User: The target is a dockerin domain-containing protein.

Target sequence: MTGTYYIVVKHRNSIETWSAQPVAYTIGTYDFTTAANKAYGNNMIQIESGKWAFYSGELNNDSNIDLLDMNILSTDINNFLTGYMATDINGDGNVDLLDTFPVETNISNFIFSSRP

Starting minibinder: QNYYSNYYLQIKIESIEKKKKDGKEVILLRILVSYINKKGEIVREVFIIEEGEGKNASLTKKSDDILEIILNLEDGKIKIELQKQ

Structure prediction before any mutation:
């Protein structure tokens, strides 16, 4: 295969995120995390100077962070799940109420996957 | 406040080739991924993936224009789709 490709990434509990433009694979590395405009639709969140991250809380793979995702998280909280789970949003090894804050925030900000 | 799943991710597709295996043409992919693990360390891994399901990775031709790659990283799976322009 030759030509250019969109790079589309889904990691753990992040929204599906597209590279801002198609890339030729011979150009070098593509780093999603250096600026918002590395993602199509500027779909990255700045977490500190020079560091950008994927939005979290997409648990049912429907391209939206919404109340369906909160329901999945609430179920896992009520079942006292632990370990490396998709619903362990903050990555602390527990699925608990601390994981609800990112999901609530991203719902309130209408975060969804952006694609060409 | 953390609203993210990864804050360092570099991807380089080093080659996409067609090869014959048992009389059939299959895709062979070489891909480098650099990411930060749970310990805060940068991990750099090279995957050489034949079309099909493997131990540490899978490569599926979903259509003539879409390759799906699933990689088993230290901190979980990552799905990468290459969508041809």
């Amino acid at each position: 295969m030759t030509g250019t490709y969109y790079i589309v990434v889904k990691h753990r509990n992040s929204i599906e995120t597209w590279s801002a433009q198609p890339v030729a694979y011979t150009i070098g590395t593509y780093d999603f995390t250096t600026a918002a405009n590395k993602a199509y639709g500027n779909n990255m969140i700045q977490i500190e100077s020079g560091k950008w991250a994927f939005y979290s809380g997409e648990l049912n793979n429907d391209s939206n962070i919404d109340l369906l995702d909160m329901n999945i998280l609430s179920t896992d909280i009520n079942n006292f799940l632990t370990g490396y789970m998709a619903t362990d949003i903050n990555g602390d090894g527990n699925v608990d109420l601390l994981d609800t804050f990112p999901v609530e925030t991203n719902i309130s900000n209408f975060i969804f996957s952006s694609r060409p | 406040q953390n609203y993210y799943s990864n804050y360092y991710l570099q991807i380089k597709i080093e080659s996409i080739e067609k090869k014959k295996k048992d009389g059939k043409e299959v895709i062979l992919l070489r891909i480098l991924v650099s990411y930060i693990n749970k310990k805060g360390e940068i991990v750099r891994e090279v995957f050489i993936i034949e079309e099909g399901e493997g131990k540490n990775a899978s490569l599926t031709k979903k259509s003539d224009d879409i390759l799906e790659i699933i990689l088993n990283l230290e901190d979980g799976k990552i799905k990468i789709e290459l969508q041809k322009q």

All structures and outcomes here come from computer predictions, with nothing measured in an experiment.

What happens when the binder's Glu14 goes to Lys and Asp75 to Gly?

Model: Predicted binding is about the same, so the start remains the running best. Glu14 only grazes target Tyr25, and Lys finds no steady partner. Gly75 loses faint contacts with target His11 and Arg12 but still brushes Tyr84.

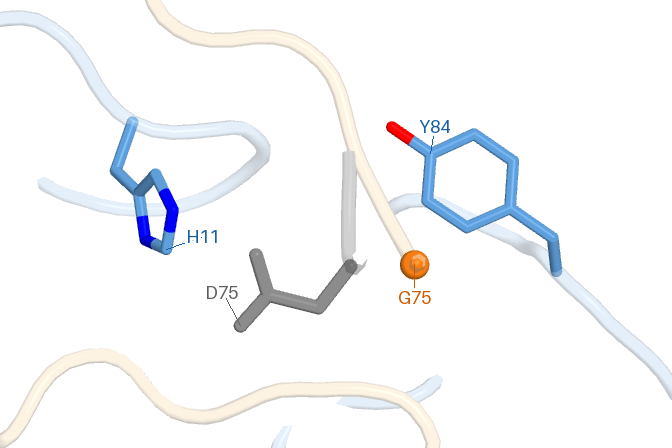
Asp75 to Gly near target His11 and Tyr84, with the old side chain gray, the new residue orange and target residues blue. Here and below, any dashes link polar atoms that lie close in one sampled model; some don't hold up in repeat predictions, and the text doesn't count them.

User: What about Ile11 to Val with Leu82 to Ile?

Model: This design is predicted to bind worse. Position 11, in the binder's first strand, loses its backbone hydrogen bond to target Tyr30, while position 82, in the sixth, still rests on target Tyr5. Either swap could be responsible.

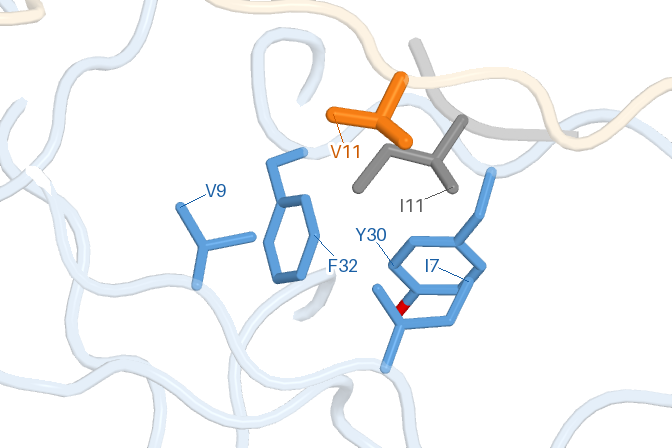
Ile11 to Val, with target Ile7, Val9, Tyr30 and Phe32.

User: And Leu9 to Glu with Lys79 to Arg?

Model: Predicted binding holds level, and neither swap is kept. Loop residue 9 trades contacts with target Val9, Phe32 and Phe54 for a hydrogen bond to His11. Arg79 keeps the backbone bond to target Lys10 and adds a salt bridge to Glu16. Gains may offset losses.

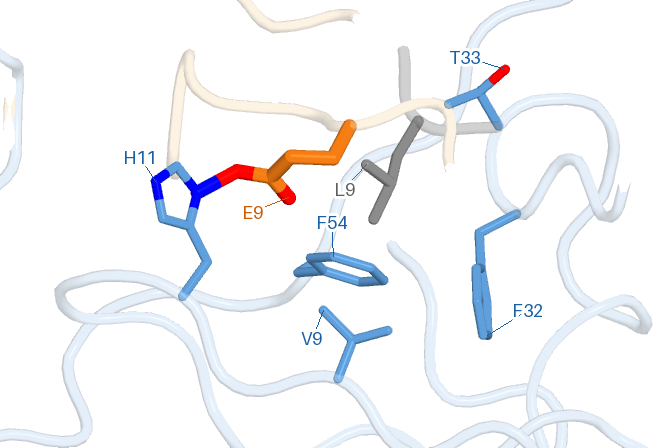
Leu9 to Glu, with target Val9, His11, Phe32 and Phe54.

User: How do Ile16 to Trp and Leu82 to Ile fare?

Model: The design is predicted to bind far worse, and it cannot be placed reliably. Ile16 lies against target Met1 and Tyr25, where a bulky indole may not fit, though Ile82 could also contribute.

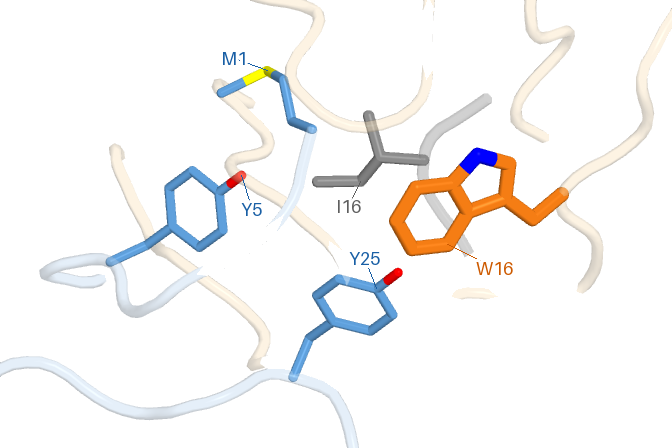
Ile16 to Trp, overlaid on the earlier pose, with target Met1, Tyr5 and Tyr25.

User: What about Gln10 to Glu with Ile16 to Val?

Model: Worse binding is predicted. Glu10 loses glutamine's hydrogen bond to target Asp31, plausibly because two carboxylates repel. The shorter Val16 reaches target Tyr25 but no longer Met1.

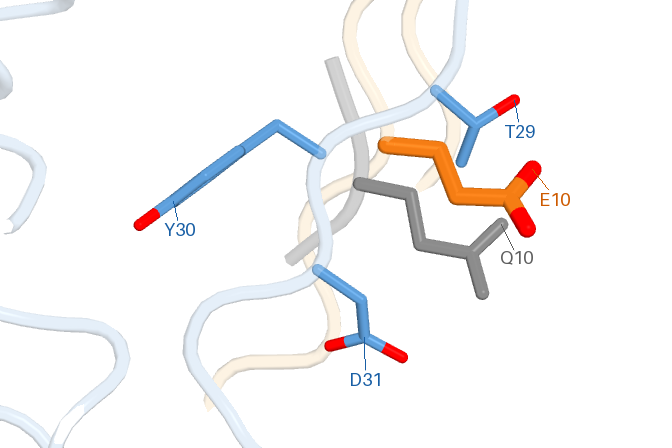
Gln10 to Glu, with target Thr29, Tyr30 and Asp31.

User: And Tyr3 to Lys with Tyr4 to Gln?

Model: This design is predicted to bind better and becomes the running best. In the binder's opening loop, Tyr4 has no steady partner, whereas Gln4 meets target Ile45 and hydrogen bonds to the Ser56 backbone. That may outweigh position 3 leaving target Pro102, though neither swap is tested alone.

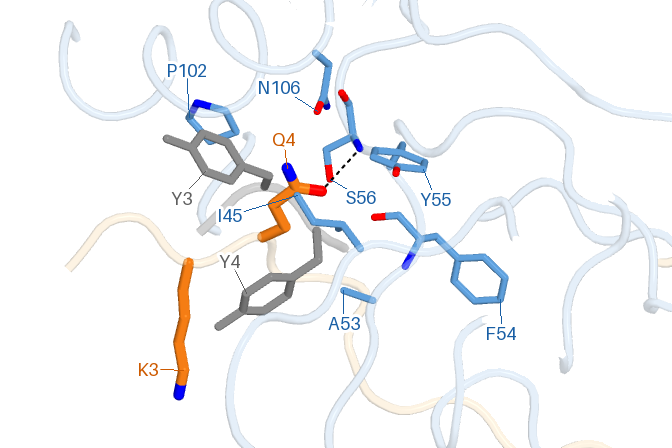
Tyr3 to Lys and Tyr4 to Gln, with target Ile45, Ser56 and Pro102.

User: What comes of Asn2 to Glu and Asp75 to Lys?

Model: Predicted binding hardly changes, so the running best stands. The binder shifts, and position 2 leaves target Phe101. Position 75 exchanges a hydrogen bond to target His11 for a backbone bond to Arg12, perhaps an even trade.

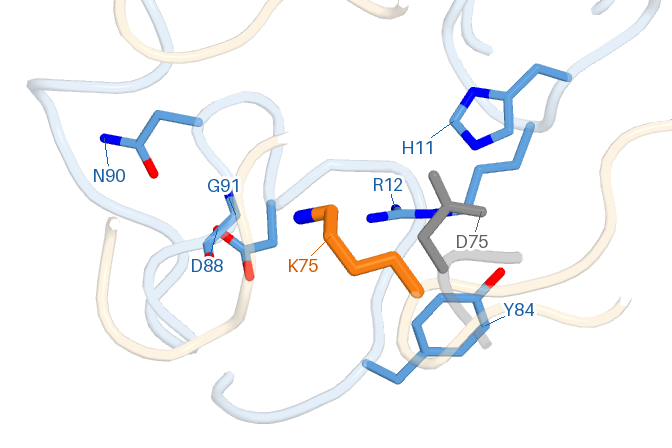
Asp75 to Lys, with target His11, Arg12 and Tyr84.

User: How about Leu82 to Asp with Gln83 to Val?

Model: That pair is predicted to bind far worse, with no trustworthy placement. Leu82 sits on target Tyr5, while Gln83 pairs with the target's Tyr6 backbone and touches Val8 and Trp18. Burying a charge against Tyr5 is probably costly, but Val83 may share the blame.

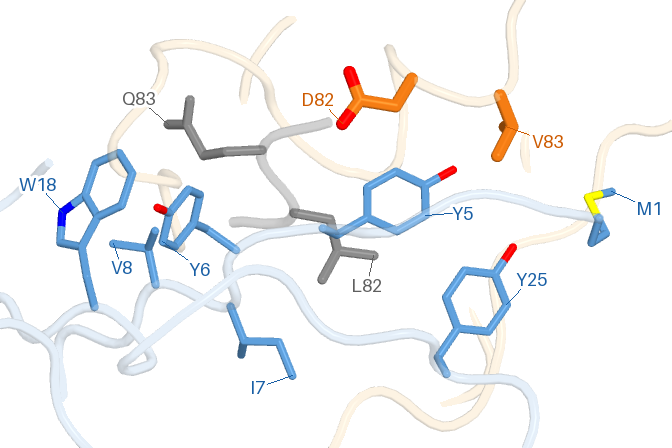
Leu82 to Asp and Gln83 to Val, overlaid on the earlier pose, with target Tyr5, Tyr6, Val8 and Trp18.

User: And Lys18 to Gln with Lys79 to Arg?

Model: The design is predicted to bind about equally well and is not kept. Gln18 gains hydrogen bonds to target Met1 and Tyr25, and Arg79 retains the backbone bond to target Lys10. However, the binder shifts and its opening loop loses bonds to target Ser56 and Ile89.

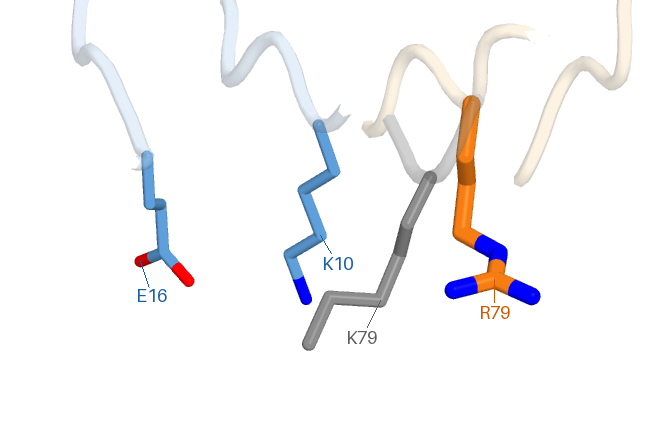
Lys79 to Arg, with target Lys10 and Glu16.

User: What about Leu9 to His with Ile13 to Met?

Model: Predicted binding is worse. Both positions keep their packing and add hydrogen bonds, His9 to target His11 and Phe32, and Met13 to target Gly28. These contacts don't explain the decline, though losses elsewhere in the opening loop might.

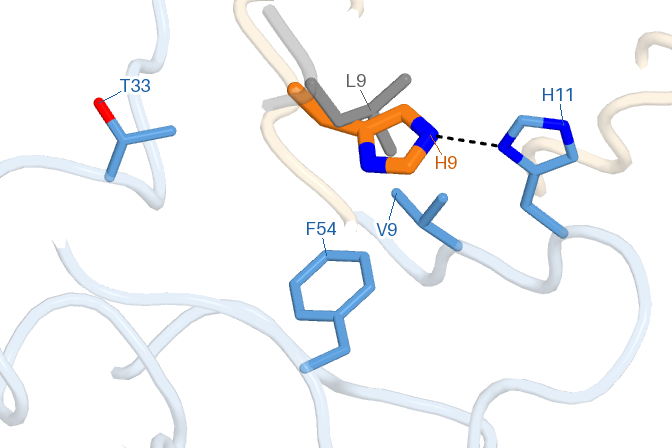
Leu9 to His, with target Val9, His11 and Phe54.

User: How do Lys3 to Arg and Ile80 to Val fare?

Model: This design is predicted to bind far worse. Position 3 loses a glancing contact with target Asn90, and position 80 one with target Val9, seemingly too little to explain it. The binder also shifts, taking its Asn6 off target Phe54 and its Leu9 off target Val9.

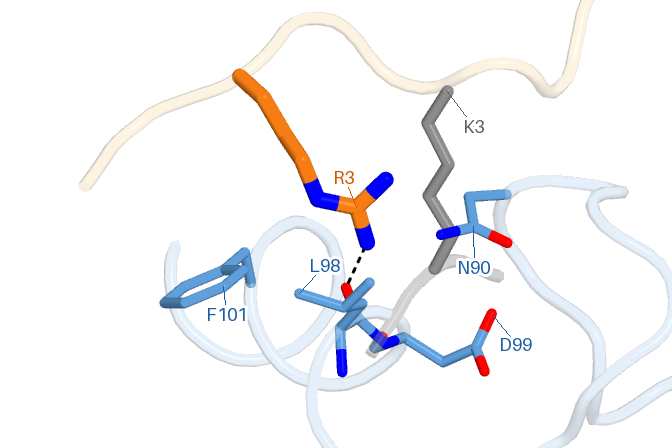
Lys3 to Arg, the old binder overlaid on the new pose, with target Asn90, Leu98, Asp99 and Phe101.

User: And Ser5 to Met with Gln10 to Val?

Model: The prediction is worse binding. Ser5's hydrogen bonds to target Arg12 and Ile89 disappear as Met settles against target Tyr55 and Ser56. Val10 still touches target Asp31, but its side chain cannot hydrogen bond. Losing these polar links may be the cost.

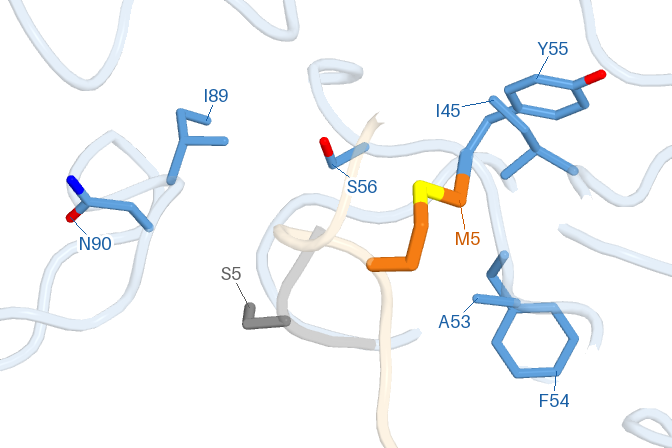
Ser5 to Met, with target Tyr55, Ser56, Ile89 and Asn90.

User: What comes of Lys38 to Asp and Gln83 to Ser?

Model: This one is predicted to bind worse. Loop residue 38 stays against target Tyr84. Ser83 retains target Tyr6 and Trp18 but no longer reaches Val8, so reduced packing may matter, as may the charge reversal at 38.

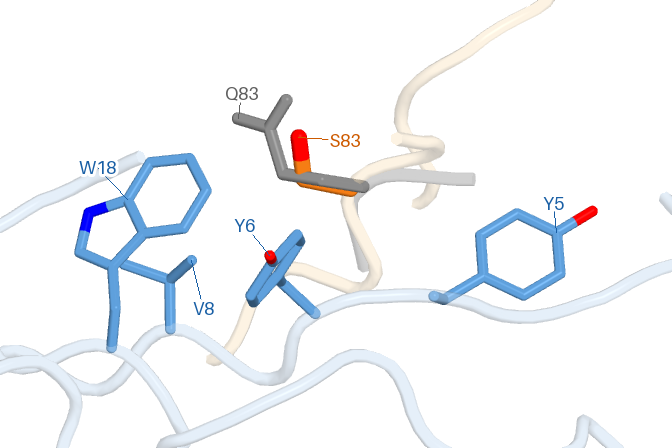
Gln83 to Ser, with target Tyr6, Val8 and Trp18.

User: How about Leu9 to Gly with Ile13 to Leu?

Model: Worse binding is predicted here too. Gly9 makes a backbone bond to target Phe32 but has no side chain to cover Val9 and Phe54, and it may loosen the loop. Leu13, like Ile, lies against target Tyr25.

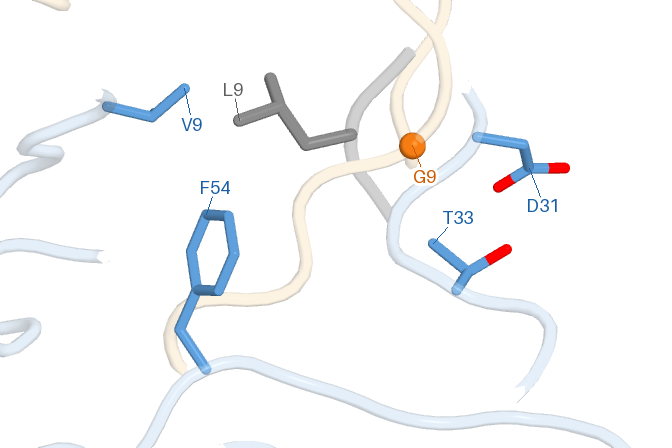
Leu9 to Gly, with target Val9 and Phe54.

User: And Ile11 to Leu with Ser15 to Phe?

Model: This design is predicted to bind far better and becomes the running best. Leu11 nestles among target Val9, Phe32 and Phe54, its backbone bond moving from Tyr30 to Phe32. Where Ser15 has no steady contact, Phe spans target Tyr25 through Gly28 and pairs with the Gly28 backbone. The first strand appears to slide along the target, probably burying more nonpolar surface, though neither swap can be credited alone.

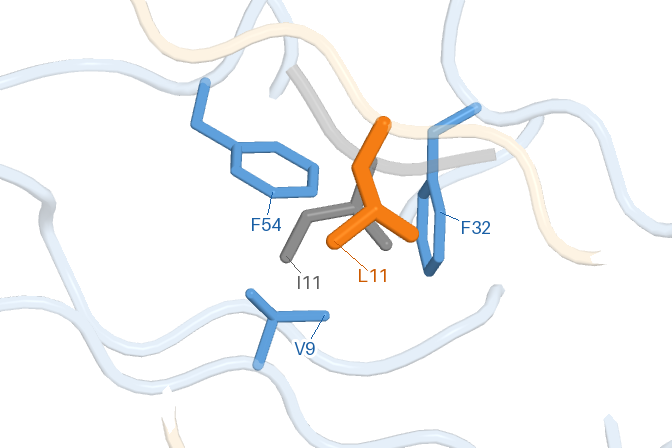
Ile11 to Leu, the old binder overlaid on the new pose, with target Val9, Phe32 and Phe54.

User: What about Gln10 to Lys with Leu11 to Tyr?

Model: Predicted binding is far worse. Lys10 brings a positive charge close to target Lys51. Tyr11 hydrogen bonds to target His11 but loses both packing and backbone pairing with Phe32. Repulsion and an oversized ring are both plausible causes.

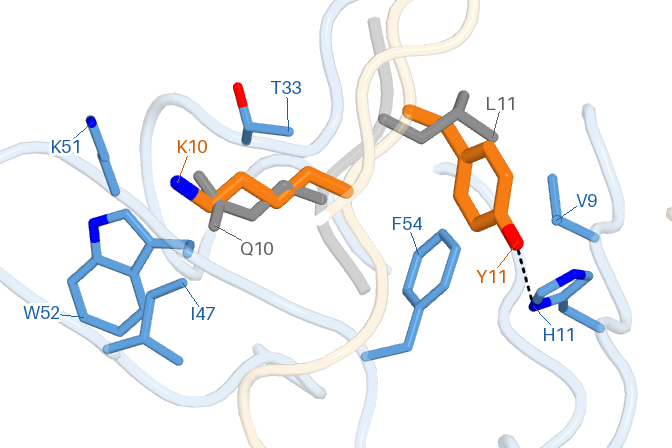
Gln10 to Lys and Leu11 to Tyr, with target Val9, His11, Lys51 and Phe54.

User: How do Glu14 to Gln and Leu29 to Ile fare?

Model: The design is predicted to bind worse. Position 14 still meets target Thr29 and position 29 still skims target Tyr25, so their contacts offer no explanation. Elsewhere, binder Gln10 leaves target Ile47 and Lys51.

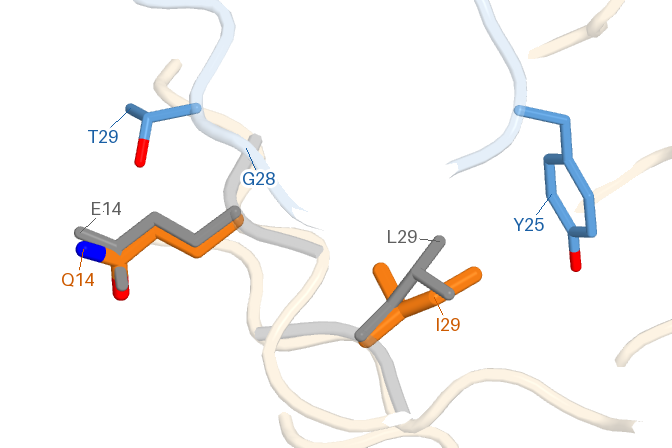
Glu14 to Gln and Leu29 to Ile, with target Tyr25, Gly28 and Thr29.

User: And Leu11 to His with Ile16 to Ala?

Model: That pair is predicted to bind worse. His11 keeps the backbone bond to target Phe32 but stops packing against it, suggesting that a polar ring suits this greasy patch less well. Position 16 only grazes target Ile27 either way.

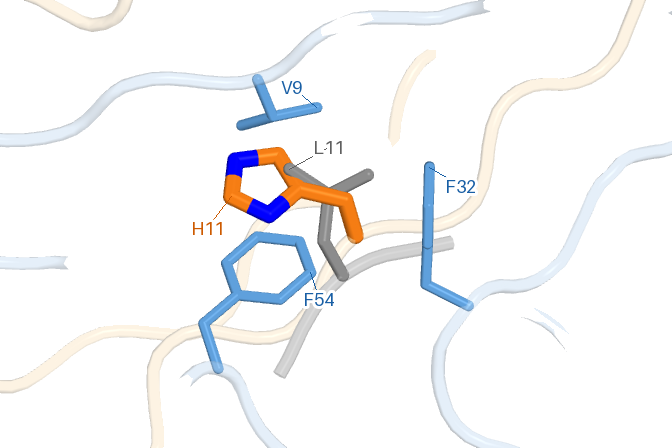
Leu11 to His, with target Val9, Phe32 and Phe54.

User: Which design is best overall?

Model: The one carrying Tyr3 to Lys, Tyr4 to Gln, Ile11 to Leu and Ser15 to Phe, which is predicted to bind far better than the start.

Its sequence: QNKQSNYYLQLKIEFIEKKKKDGKEVILLRILVSYINKKGEIVREVFIIEEGEGKNASLTKKSDDILEIILNLEDGKIKIELQKQ

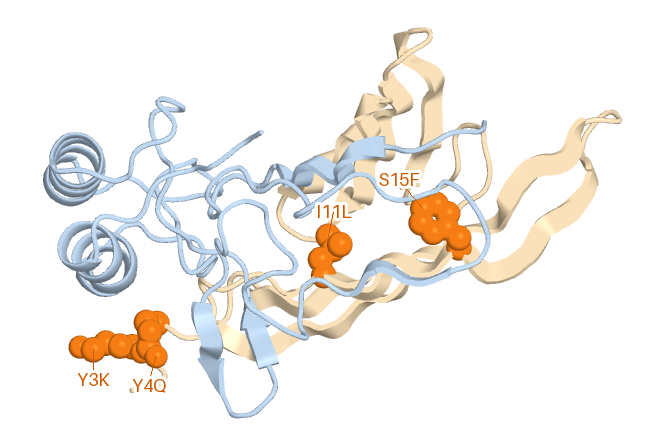
The whole final complex, target pale blue and binder pale orange, with side chains that differ from the start as orange spheres.

User: What does this target want from a binder?

Model: The predictions favor two binder strands pairing with the target's backbone: positions 11, 13 and 15 with target Phe32, Tyr30 and Gly28, and positions 79, 81 and 83 with target Lys10, Val8 and Tyr6.

Because swaps come in pairs, side-chain preferences are inferences. The favored pattern has Leu11 in the target's Val9, Phe32 and Phe54 patch, aromatic Phe15 along target Tyr25 to Gly28, and neutral Gln10 beside target Lys51. On the other strand, it has nonpolar Leu82 on target Tyr5, and Gln83 long enough to reach target Val8 and Trp18. Binder positions 75 and 79 appear more forgiving.

The predictions argue against tyrosine or histidine at binder position 11, charge at 10 or 82, and, in the starting pose, great bulk at 16. Even conservative swaps deserve caution, since they can accompany a shift of the whole binder.